# Antibody mutations against a D-isomer specific 2-hydroxyacid dehydrogenase

Our target is the catalytic domain of a D-isomer specific 2-hydroxyacid dehydrogenase from Eubacteriales.

Target sequence: MGNMVRILITDGMDKNATTKLIESGFEVVEKHYEVEELKEKVKEFDVIVVRSATKIRKPIIDKALETKRLKLIIRGGVGVDNIDVNYAMEHGIQVMNTPNASSISVAELTIGHMFALARYIYILPMLL

Starting antibody Fv, with heavy (HC) and light (LC) chains each numbered sequentially: VH: EVQLQQSGAELVRAGSSVKMSCKASGYTFGGNIYNWVKQRPGQGLEWIGYIRNDLRSIKYNEKFKGKTTLTVDKSSSTAYMQLRSLTSEDSAVYFCARLDDPDDDEEKIYWGQGTTLTVSS VL: DIQMTQTTSSLSASLGDRVTISCRASQDIYNDLNWYQQKPDGTVSLLIYYASSRRSGVPSRFSGSGSGTDYSLTISNLEQEDIATYFCQQHYSYPLTFGGGTKLEIK

Modelled complex:
């Protein structure tokens, strides 16, 4: 029984991309949560994929840090103004954007980053 | 470039319904978000809700839930807003707008030209 | 709901003047604030996003500032084309809400 990486997609993703994520063994949840609800839900996911409609500000990051489960925030698109990037990264949460959003290549890059991060998350802590 | 083209002005009787449209052009793959905003004469702006054609998600301002129905036709890139049980309080200019940009450099926020609705008694 | 307040509903100024339009949120909105210009013909366009970032093509005499609950739009060296109503809008949480607007007239 392998580890189940849970991915929240808040604001949509190309269907081919979500299919590739599921085929790679990830659990994918596609749902938009309001800010107050997201504070509760963020603790349940290893990865969150957002666009502009979901704001990842200090209050959300603080809730994620209570469990330290969240490791990666991905912004589908060029801009990252909706994410408090420096605050997230200073506290061990990686933030990445996808400048050529809405393409299959974006999905492949996202999957590659999640595989690399998943190995880092599981392997490195076990060695300590 | 990106344009939002709204349907023409409407004059309707109180108690009836109206359906107005907003057609997007110049958008690429990735879907469109159609926000609707009400502006009464000489007054501010009220957000009614949005509909997204890529996820088929809808969100309403609670104030407008019983008044409005938002729909979208993906094949024509056209969003629709239906207002029902019209009263004089519904007389306003209604805008469709892209107020969030999924591809997001914020330079892609656009407003339609507005549709004037006049409700007569 | 987050209330956005523009206490000045209209103001009058001379060409070349510098004006500041204030906008206050009922809670912290983490710079998730846009400024819009509505021309007399009803046309609405974005001026400033993320509290202080100017949209490409907007003249540099427009600047945004502020944080937390207090935000401002400053227009320096007023020109005739700046006759408009200016709205702030928060997009931190739904429902999206707008300030009441500030109508700017040139003497």
């Amino acid at each position: 029984m392998g580890n189940m990486v849970r991915i929240l997609i808040t604001d949509g993703m190309d269907k081919n991309a979500t299919t590739k994520l599921i085929e790679s063994g990830f659990e994918v949840v596609e749902k938009h949560y309001e800010v107050e609800e997201l504070k509760e839900k963020v603790k349940e996911f290893d990865v969150i994929v957002v666009r502009s409609a979901t704001k990842i500000r200090k209050p959300i990051i603080d809730k994620a840090l209570e469990t330290k489960r969240l490791k990666l925030i991905i912004r589908g698109g060029v801009g990252v103004d909706n994410i408090d990037v420096n605050y997230a990264m200073e506290h061990g949460i990686q933030v990445m954007n996808t400048p050529n959003a809405s393409s299959i290549s974006v999905a492949e890059l996202t999957i590659g980053h999640m595989f690399a991060l998943a190995r880092y998350i599981y392997i490195l802590p076990m060695l300590l | 470039e990106v344009q939002l083209q709204q349907s023409g002005a409407e004059l309707v009787r109180a108690g009836s319904s109206v359906k107005m449209s907003c057609k997007a052009s110049g958008y690429t793959f990735g879907g469109n978000i159609y926000n609707w905003v009400k502006q009464r004469p000489g007054q501010g702006l009220e957000w009614i809700g949005y509909i997204r054609n890529d996820l088929r998600s809808i969100k309403y301002n609670e104030k407008f839930k019983g008044k409005t129905t938002l729909t979208v036709d993906k094949s024509s890139s056209t969003a629709y807003m239906q207002l029902r049980s019209l009263t004089s309080e519904d007389s306003a200019v209604y805008f469709c707008a892209r107020l969030d940009d999924p591809d997001d450099d914020e330079e892609k926020i656009y407003w339609g030209q507005g549709t004037t609705l006049t409700v007569s008694s | 709901d987050i209330q956005m307040t523009q206490t000045t509903s209209s103001l009058s100024a001379s060409l070349g003047d510098r004006v500041t339009i204030s906008c206050r949120a009922s809670q912290d909105i983490y710079n998730d604030l846009n400024w819009y210009q509505q021309k007399p013909d009803g046309t609405v366009s974005l001026l400033i996003y993320y509290a202080s970032s100017r949209r490409s093509g907007v003249p540099s005499r427009f600047s945004g500032s502020g944080s937390g609950t207090d935000y401002s739009l400053t227009i320096s060296n007023l020109e005739q084309e700046d006759i408009a109503t200016y709205f702030c809008q928060q997009h931190y949480s739904y429902p999206l809400t707008f300030g009441g607007g500030t109508k700017l007239e040139i003497k």

Every structure and binding effect we discuss is a computed prediction, not a measurement.

## LC p.Tyr30Trp

We begin in CDR-L1, where LC Tyr30 rests against the target's Arg57 and Pro59, and we substitute tryptophan. The prediction marks this variant as strongly affinity-lowering. The model cannot place the antibody reliably, so we have no new contacts to read. Perhaps the larger ring does not fit. We keep the starting design.

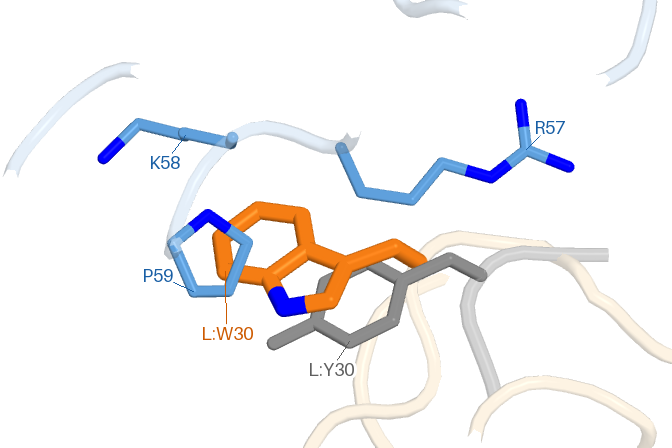
LC p.Tyr30Trp beside target Arg57, Lys58 and Pro59, with the old side chain gray, the new one orange and target residues blue. Only one of the repeated predictions is pictured each time, with dashes for its possible hydrogen bonds; the description keeps to bonds found in a majority of the models.

## LC p.Tyr92Trp

Now we make the same exchange in CDR-L3, where LC Tyr92 lies against target Val35, Lys55 and Arg57. Per the model, binding moves sharply downward from the starting design. Again, no trustworthy placement emerges. A ring with several neighbours may have little room to grow, but that is only an inference. Tyrosine stays.

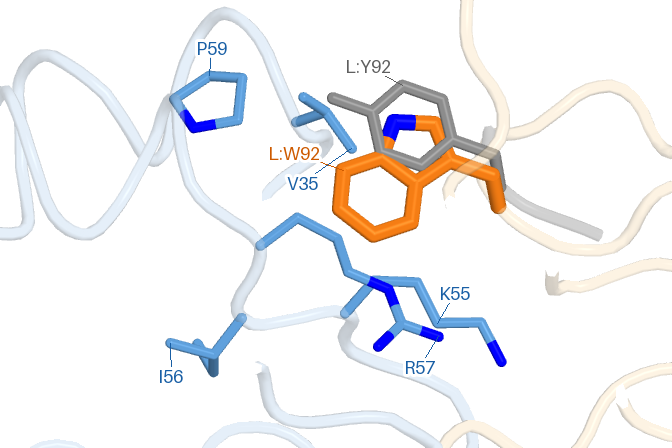
LC p.Tyr92Trp overlaid on the earlier pose, with target Val35, Lys55, Ile56, Arg57 and Pro59.

## HC p.Pro102Thr

Over in CDR-H3, HC Pro102 just grazes target Arg51, Ser52, Arg75 and Gly76. Replacing it with threonine is likely a large improvement.

The backbone at this position now hydrogen-bonds to target Arg51, Ser52 and Arg75. Next door, HC Asp101 gains a salt bridge to Arg51 and a hydrogen bond to Ser52, though HC Phe29 and LC His91 lose some packing. Proline restricts the backbone and lacks an amide hydrogen, so removing it probably lets the loop meet these polar partners. This becomes the best design so far.

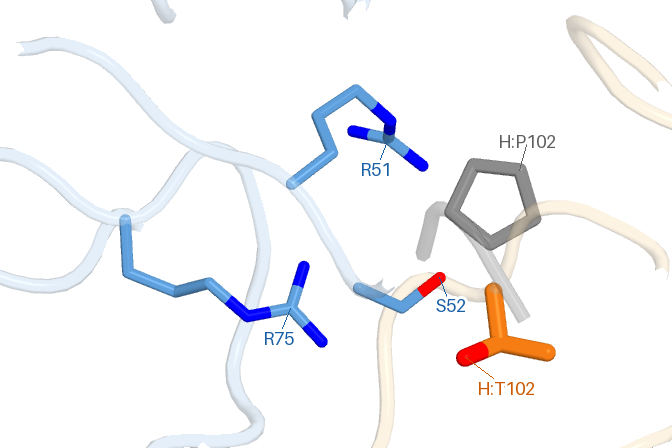
HC p.Pro102Thr with target Arg51, Ser52 and Arg75.

## HC p.Leu55Glu

HC Leu55, in CDR-H2, touches target Asp11. With glutamate here, predicted recognition of the target is much poorer than in the best design so far.

The glutamate finds no lasting partner, and the antibody repositions. HC Arg52 loses a salt bridge to target Asp11, and HC Thr102 loses its bonds to target Ser52 and Arg75. Repulsion between the new carboxylate and Asp11 is a plausible cause. We keep leucine.

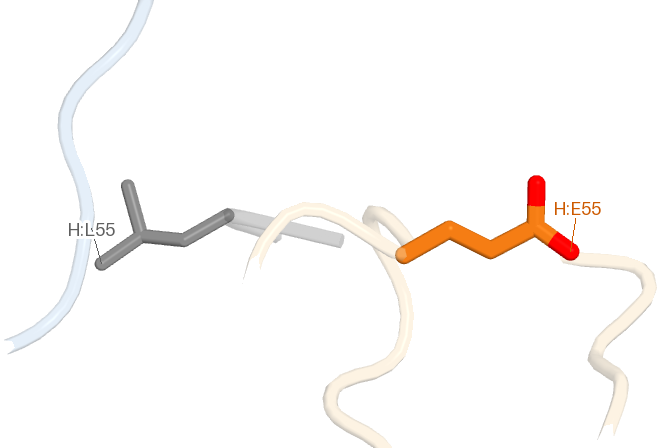
HC p.Leu55Glu with the old binder overlaid on the new pose, where no target residue is near enough to draw.

## LC p.His91Asp

In CDR-L3, LC His91 now only brushes target Lys55, and we change it to aspartate. Modeling suggests that the antibody gains affinity.

The aspartate forms a salt bridge with Lys55, and its backbone hydrogen-bonds to the same residue. Pairing opposite charges apparently outweighs the loss of the bond between HC Thr102 and target Arg51. We carry this mutation forward alongside HC p.Pro102Thr.

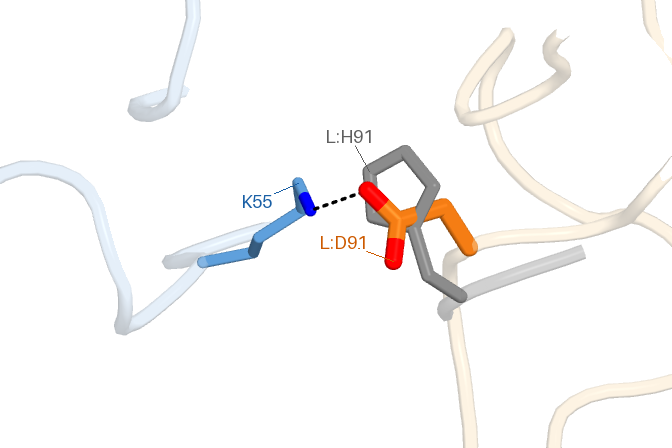
LC p.His91Asp with target Lys55.

## HC p.Asp105Phe

HC Asp105, in CDR-H3, sits against target Gly79 and Asp81 and hydrogen-bonds to the backbone of Val80 and Asp81. That puts two negative charges close together. With phenylalanine instead, the antibody is expected to bind far more loosely than the best design so far.

The ring contacts target Val78 and Gly79, but it cannot supply those hydrogen bonds. HC Thr102, Asp103 and Asp104 each lose a backbone bond too. The aspartate's bonding seems to be worth more than relief from the nearby like charge, so it stays.

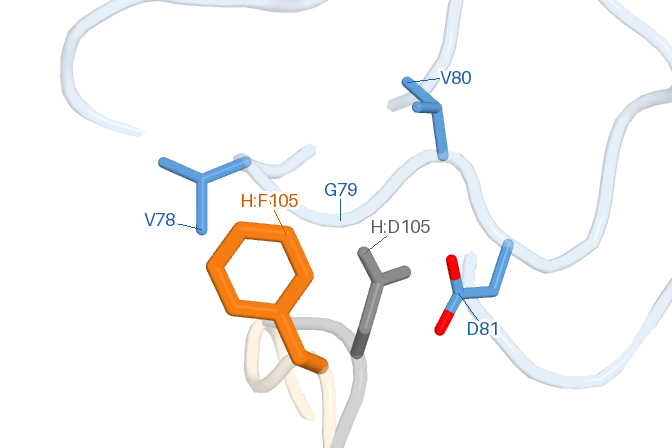
HC p.Asp105Phe with target Val78, Gly79, Val80 and Asp81.

## HC p.Ile33Phe

HC Ile33, in CDR-H1, makes only glancing contact with target Ala53. The phenylalanine variant is predicted to be affinity-preserving.

The ring settles against Ala53, and HC Arg52 picks up packing and a hydrogen bond with target Asp11. These added contacts do not explain the unchanged result, and we leave the mutation behind.

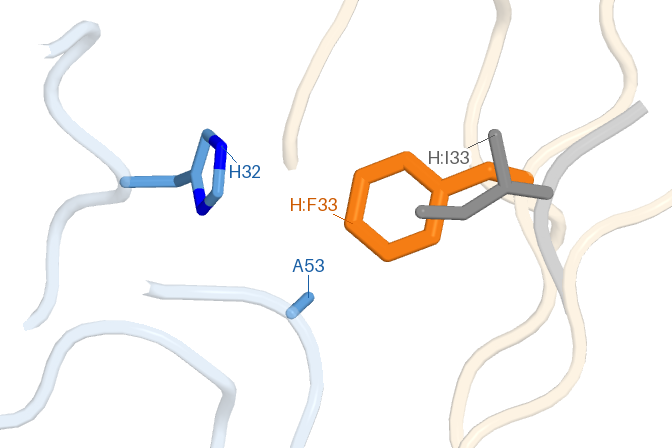
HC p.Ile33Phe with target His32 and Ala53.

## LC p.Tyr30Gly

We return to LC Tyr30, which now lies along target Arg57, Lys58 and Pro59, and remove its side chain. Per the model, binding falls steeply relative to the best design so far.

Glycine scarcely reaches Arg57. LC Tyr92 also loses contact with that arginine, and LC Tyr50 loses its hydrogen bond to the backbone of target Asp81. The ring may therefore help seat the surrounding light chain. We keep it.

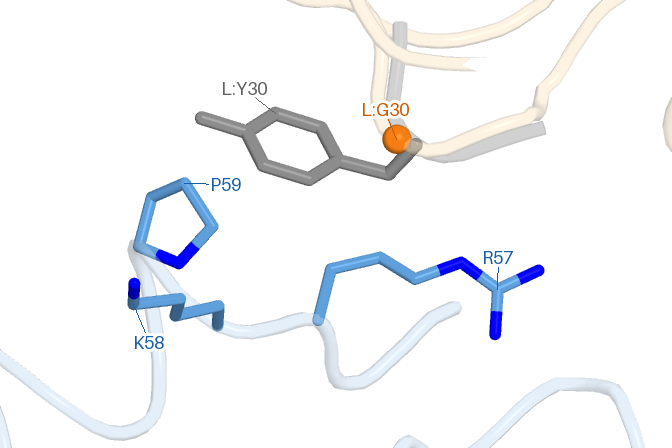
LC p.Tyr30Gly with target Arg57, Lys58 and Pro59.

## LC p.Tyr30Asp

Next we put aspartate in place of the same tyrosine, facing the positive target residues Arg57 and Lys58. This is likely a major setback.

The aspartate only skims Arg57 and Pro59 and forms no salt bridge. LC Tyr50 trades its bond to target Asp81 for one to Arg57, while LC Tyr92 loses its Arg57 contact. Opposite charge evidently does not replace a broad, flat surface here, and we discard the mutation.

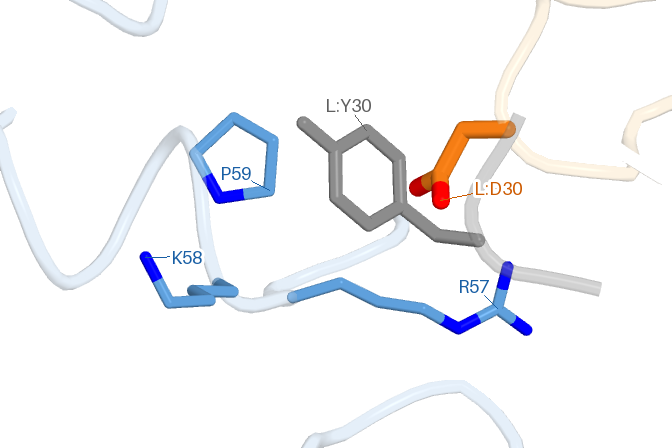
LC p.Tyr30Asp with target Arg57, Lys58 and Pro59.

## LC p.Tyr30Ile

Isoleucine offers a branched hydrophobic side chain where LC Tyr30 covers target Arg57 through Pro59. In this variant, modelled recognition is far poorer than in the best design so far.

Only the Pro59 contact survives at this position. Despite new hydrogen bonds elsewhere, LC Tyr50 lets go of target Asp81, and LC Asp91 loses its backbone bond to target Lys55. Taken together, the substitutions suggest that this spot needs an aromatic ring of about tyrosine's size. Tyrosine remains.

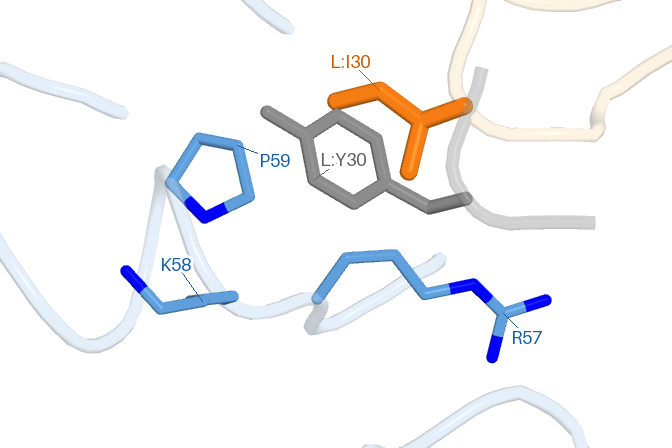
LC p.Tyr30Ile with target Arg57, Lys58 and Pro59.

## HC p.Asp101Lys

HC Asp101, in CDR-H3, has a salt bridge to target Arg51 and a hydrogen bond to Ser52. When we reverse its charge with lysine, modeling suggests that the antibody loses much of its affinity.

The antibody sits differently, and the lysine pairs with target Asp81 while its backbone bonds to Ser52. Other contacts appear, but HC Thr102 loses its bonds to target Ser52 and Arg75, and HC Asp103 loses its bond to target Val78. The new salt bridge probably cannot pay for that disruption. We retain aspartate.

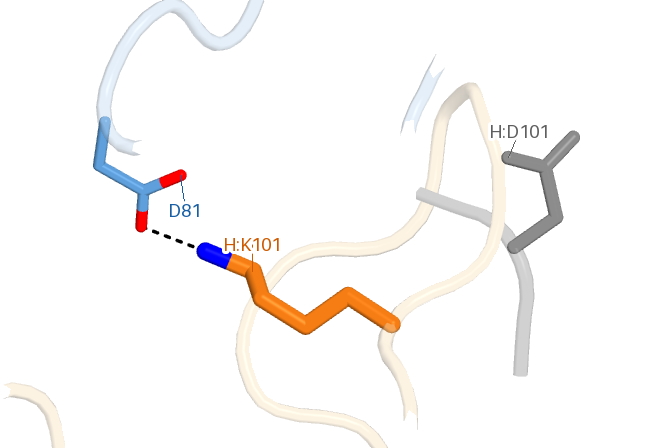
HC p.Asp101Lys with target Asp81, the old binder overlaid on the new pose.

## HC p.Arg56Leu

HC Arg56, in CDR-H2, leans on target Gly12. With leucine, binding is likely on par with the best design so far.

The leucine contacts target Glu30 instead. The arginine had no salt bridge to give up, which may be why its charge is dispensable. We do not adopt the change.

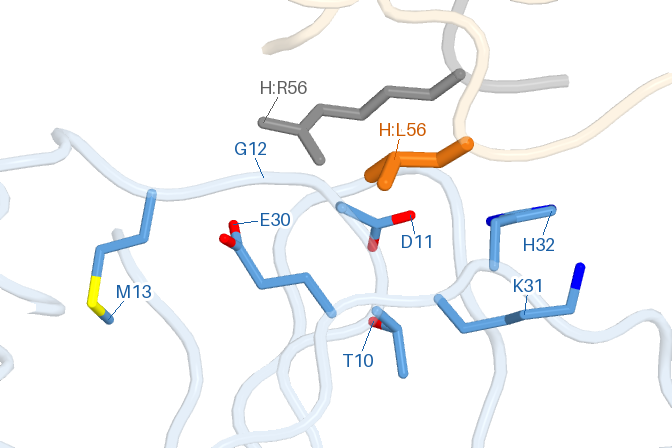
HC p.Arg56Leu near target Asp11, Gly12 and Glu30.

## LC p.Tyr50Phe

In CDR-L2, LC Tyr50 lies against target Arg57 and Asp81 and hydrogen-bonds to the Asp81 backbone. Phenylalanine removes its hydroxyl, and the prediction labels this variant affinity-preserving.

The ring still touches both residues, but the hydrogen bond is gone, so that bond seems to contribute little. We continue with tyrosine.

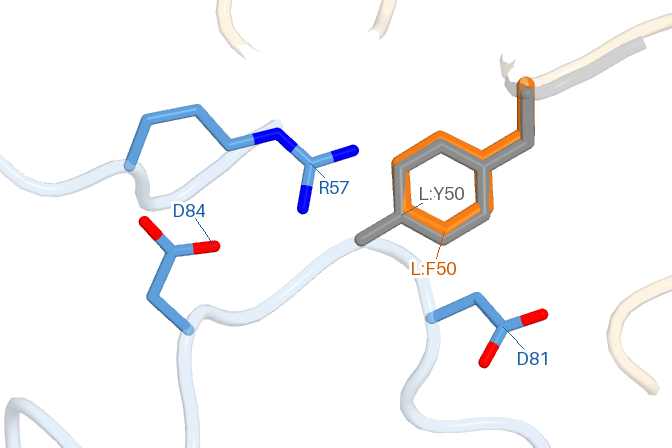
LC p.Tyr50Phe with target Arg57, Asp81 and Asp84.

## LC p.Tyr94Lys

LC Tyr94, in CDR-L3, rests on target Glu34, and we substitute lysine. Per the model, binding moves upward from the best design so far.

Lysine preserves the packing and adds a salt bridge to Glu34. HC Tyr50 also gains a hydrogen bond to that glutamate, and HC Arg52 gains one to the backbone of target Asp11. A long, positive side chain probably suits this acidic spot because it supplies both contact and charge. We carry it forward.

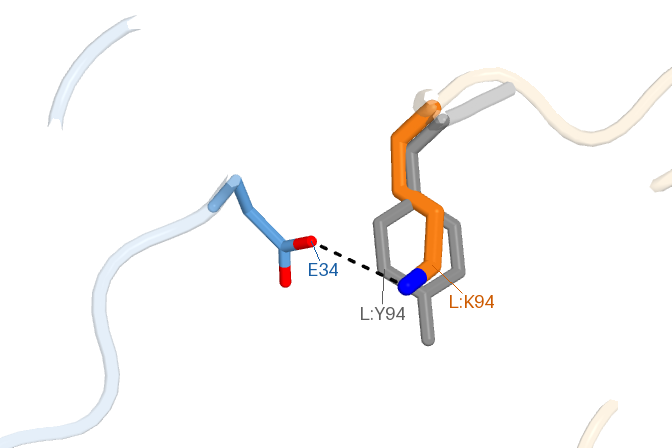
LC p.Tyr94Lys with target Glu34.

## LC p.Tyr50Gly

Here we replace LC Tyr50, still against target Arg57 and Asp81, with glycine. This is likely a wash.

Glycine has no persistent contact with the target, so even the ring appears dispensable. Touching the target, we see, need not mean contributing much. The best design so far is unchanged.

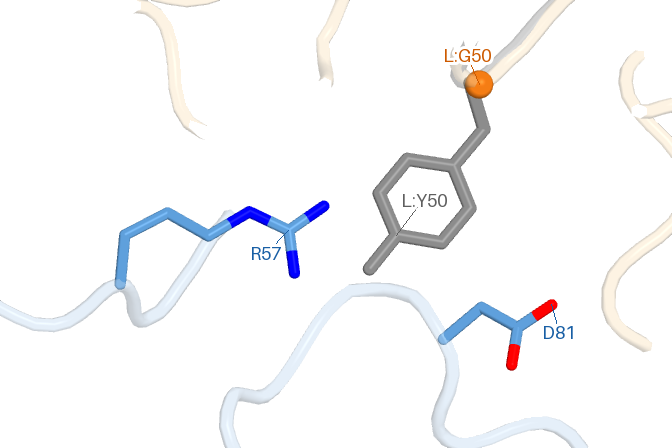
LC p.Tyr50Gly with target Arg57 and Asp81.

## The resulting design

Our best design combines HC p.Pro102Thr with LC p.His91Asp/p.Tyr94Lys. It is predicted to bind far better than the start, and its interface is modelled with confidence.

Final sequence: VH: EVQLQQSGAELVRAGSSVKMSCKASGYTFGGNIYNWVKQRPGQGLEWIGYIRNDLRSIKYNEKFKGKTTLTVDKSSSTAYMQLRSLTSEDSAVYFCARLDDTDDDEEKIYWGQGTTLTVSS VL: DIQMTQTTSSLSASLGDRVTISCRASQDIYNDLNWYQQKPDGTVSLLIYYASSRRSGVPSRFSGSGSGTDYSLTISNLEQEDIATYFCQQDYSKPLTFGGGTKLEIK

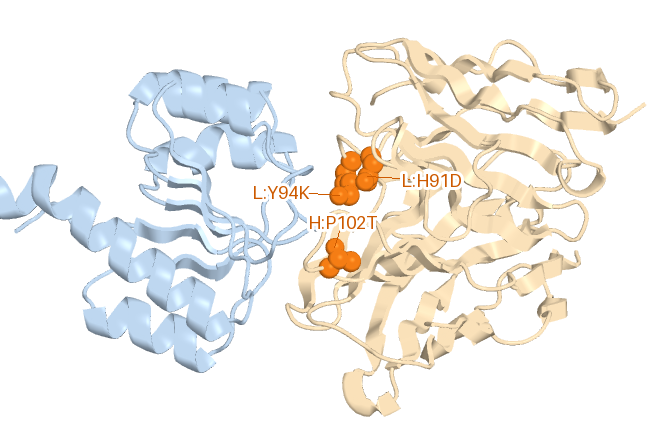
The final complex, with the target pale blue, the antibody pale orange and the mutated side chains as orange spheres.

## What this target wants

The predictions favor an acidic CDR-H3 whose backbone is free to hydrogen-bond. HC Asp101 pairs with target Arg51, HC Thr102 bonds to target Arg51, Ser52 and Arg75, and HC Asp105 engages the backbone of target Val80 and Asp81.

On the light chain, they favor matched charges: LC Asp91 for target Lys55, and LC Lys94 for target Glu34. They also favor tyrosine at LC 30 and LC 92, which cover target Arg57 along with Pro59 and Val35, respectively. LC 50, HC 33 and HC 56 tolerate the substitutions tried, without predicted gain.

The changes to avoid, according to the model, are tryptophan at LC 30 or LC 92, small or aliphatic residues at LC 30, and an acid at HC 55 beside target Asp11. In CDR-H3, the model disfavors lysine at HC 101, proline at HC 102 and phenylalanine at HC 105, each of which comes with fewer backbone bonds between that loop and the target.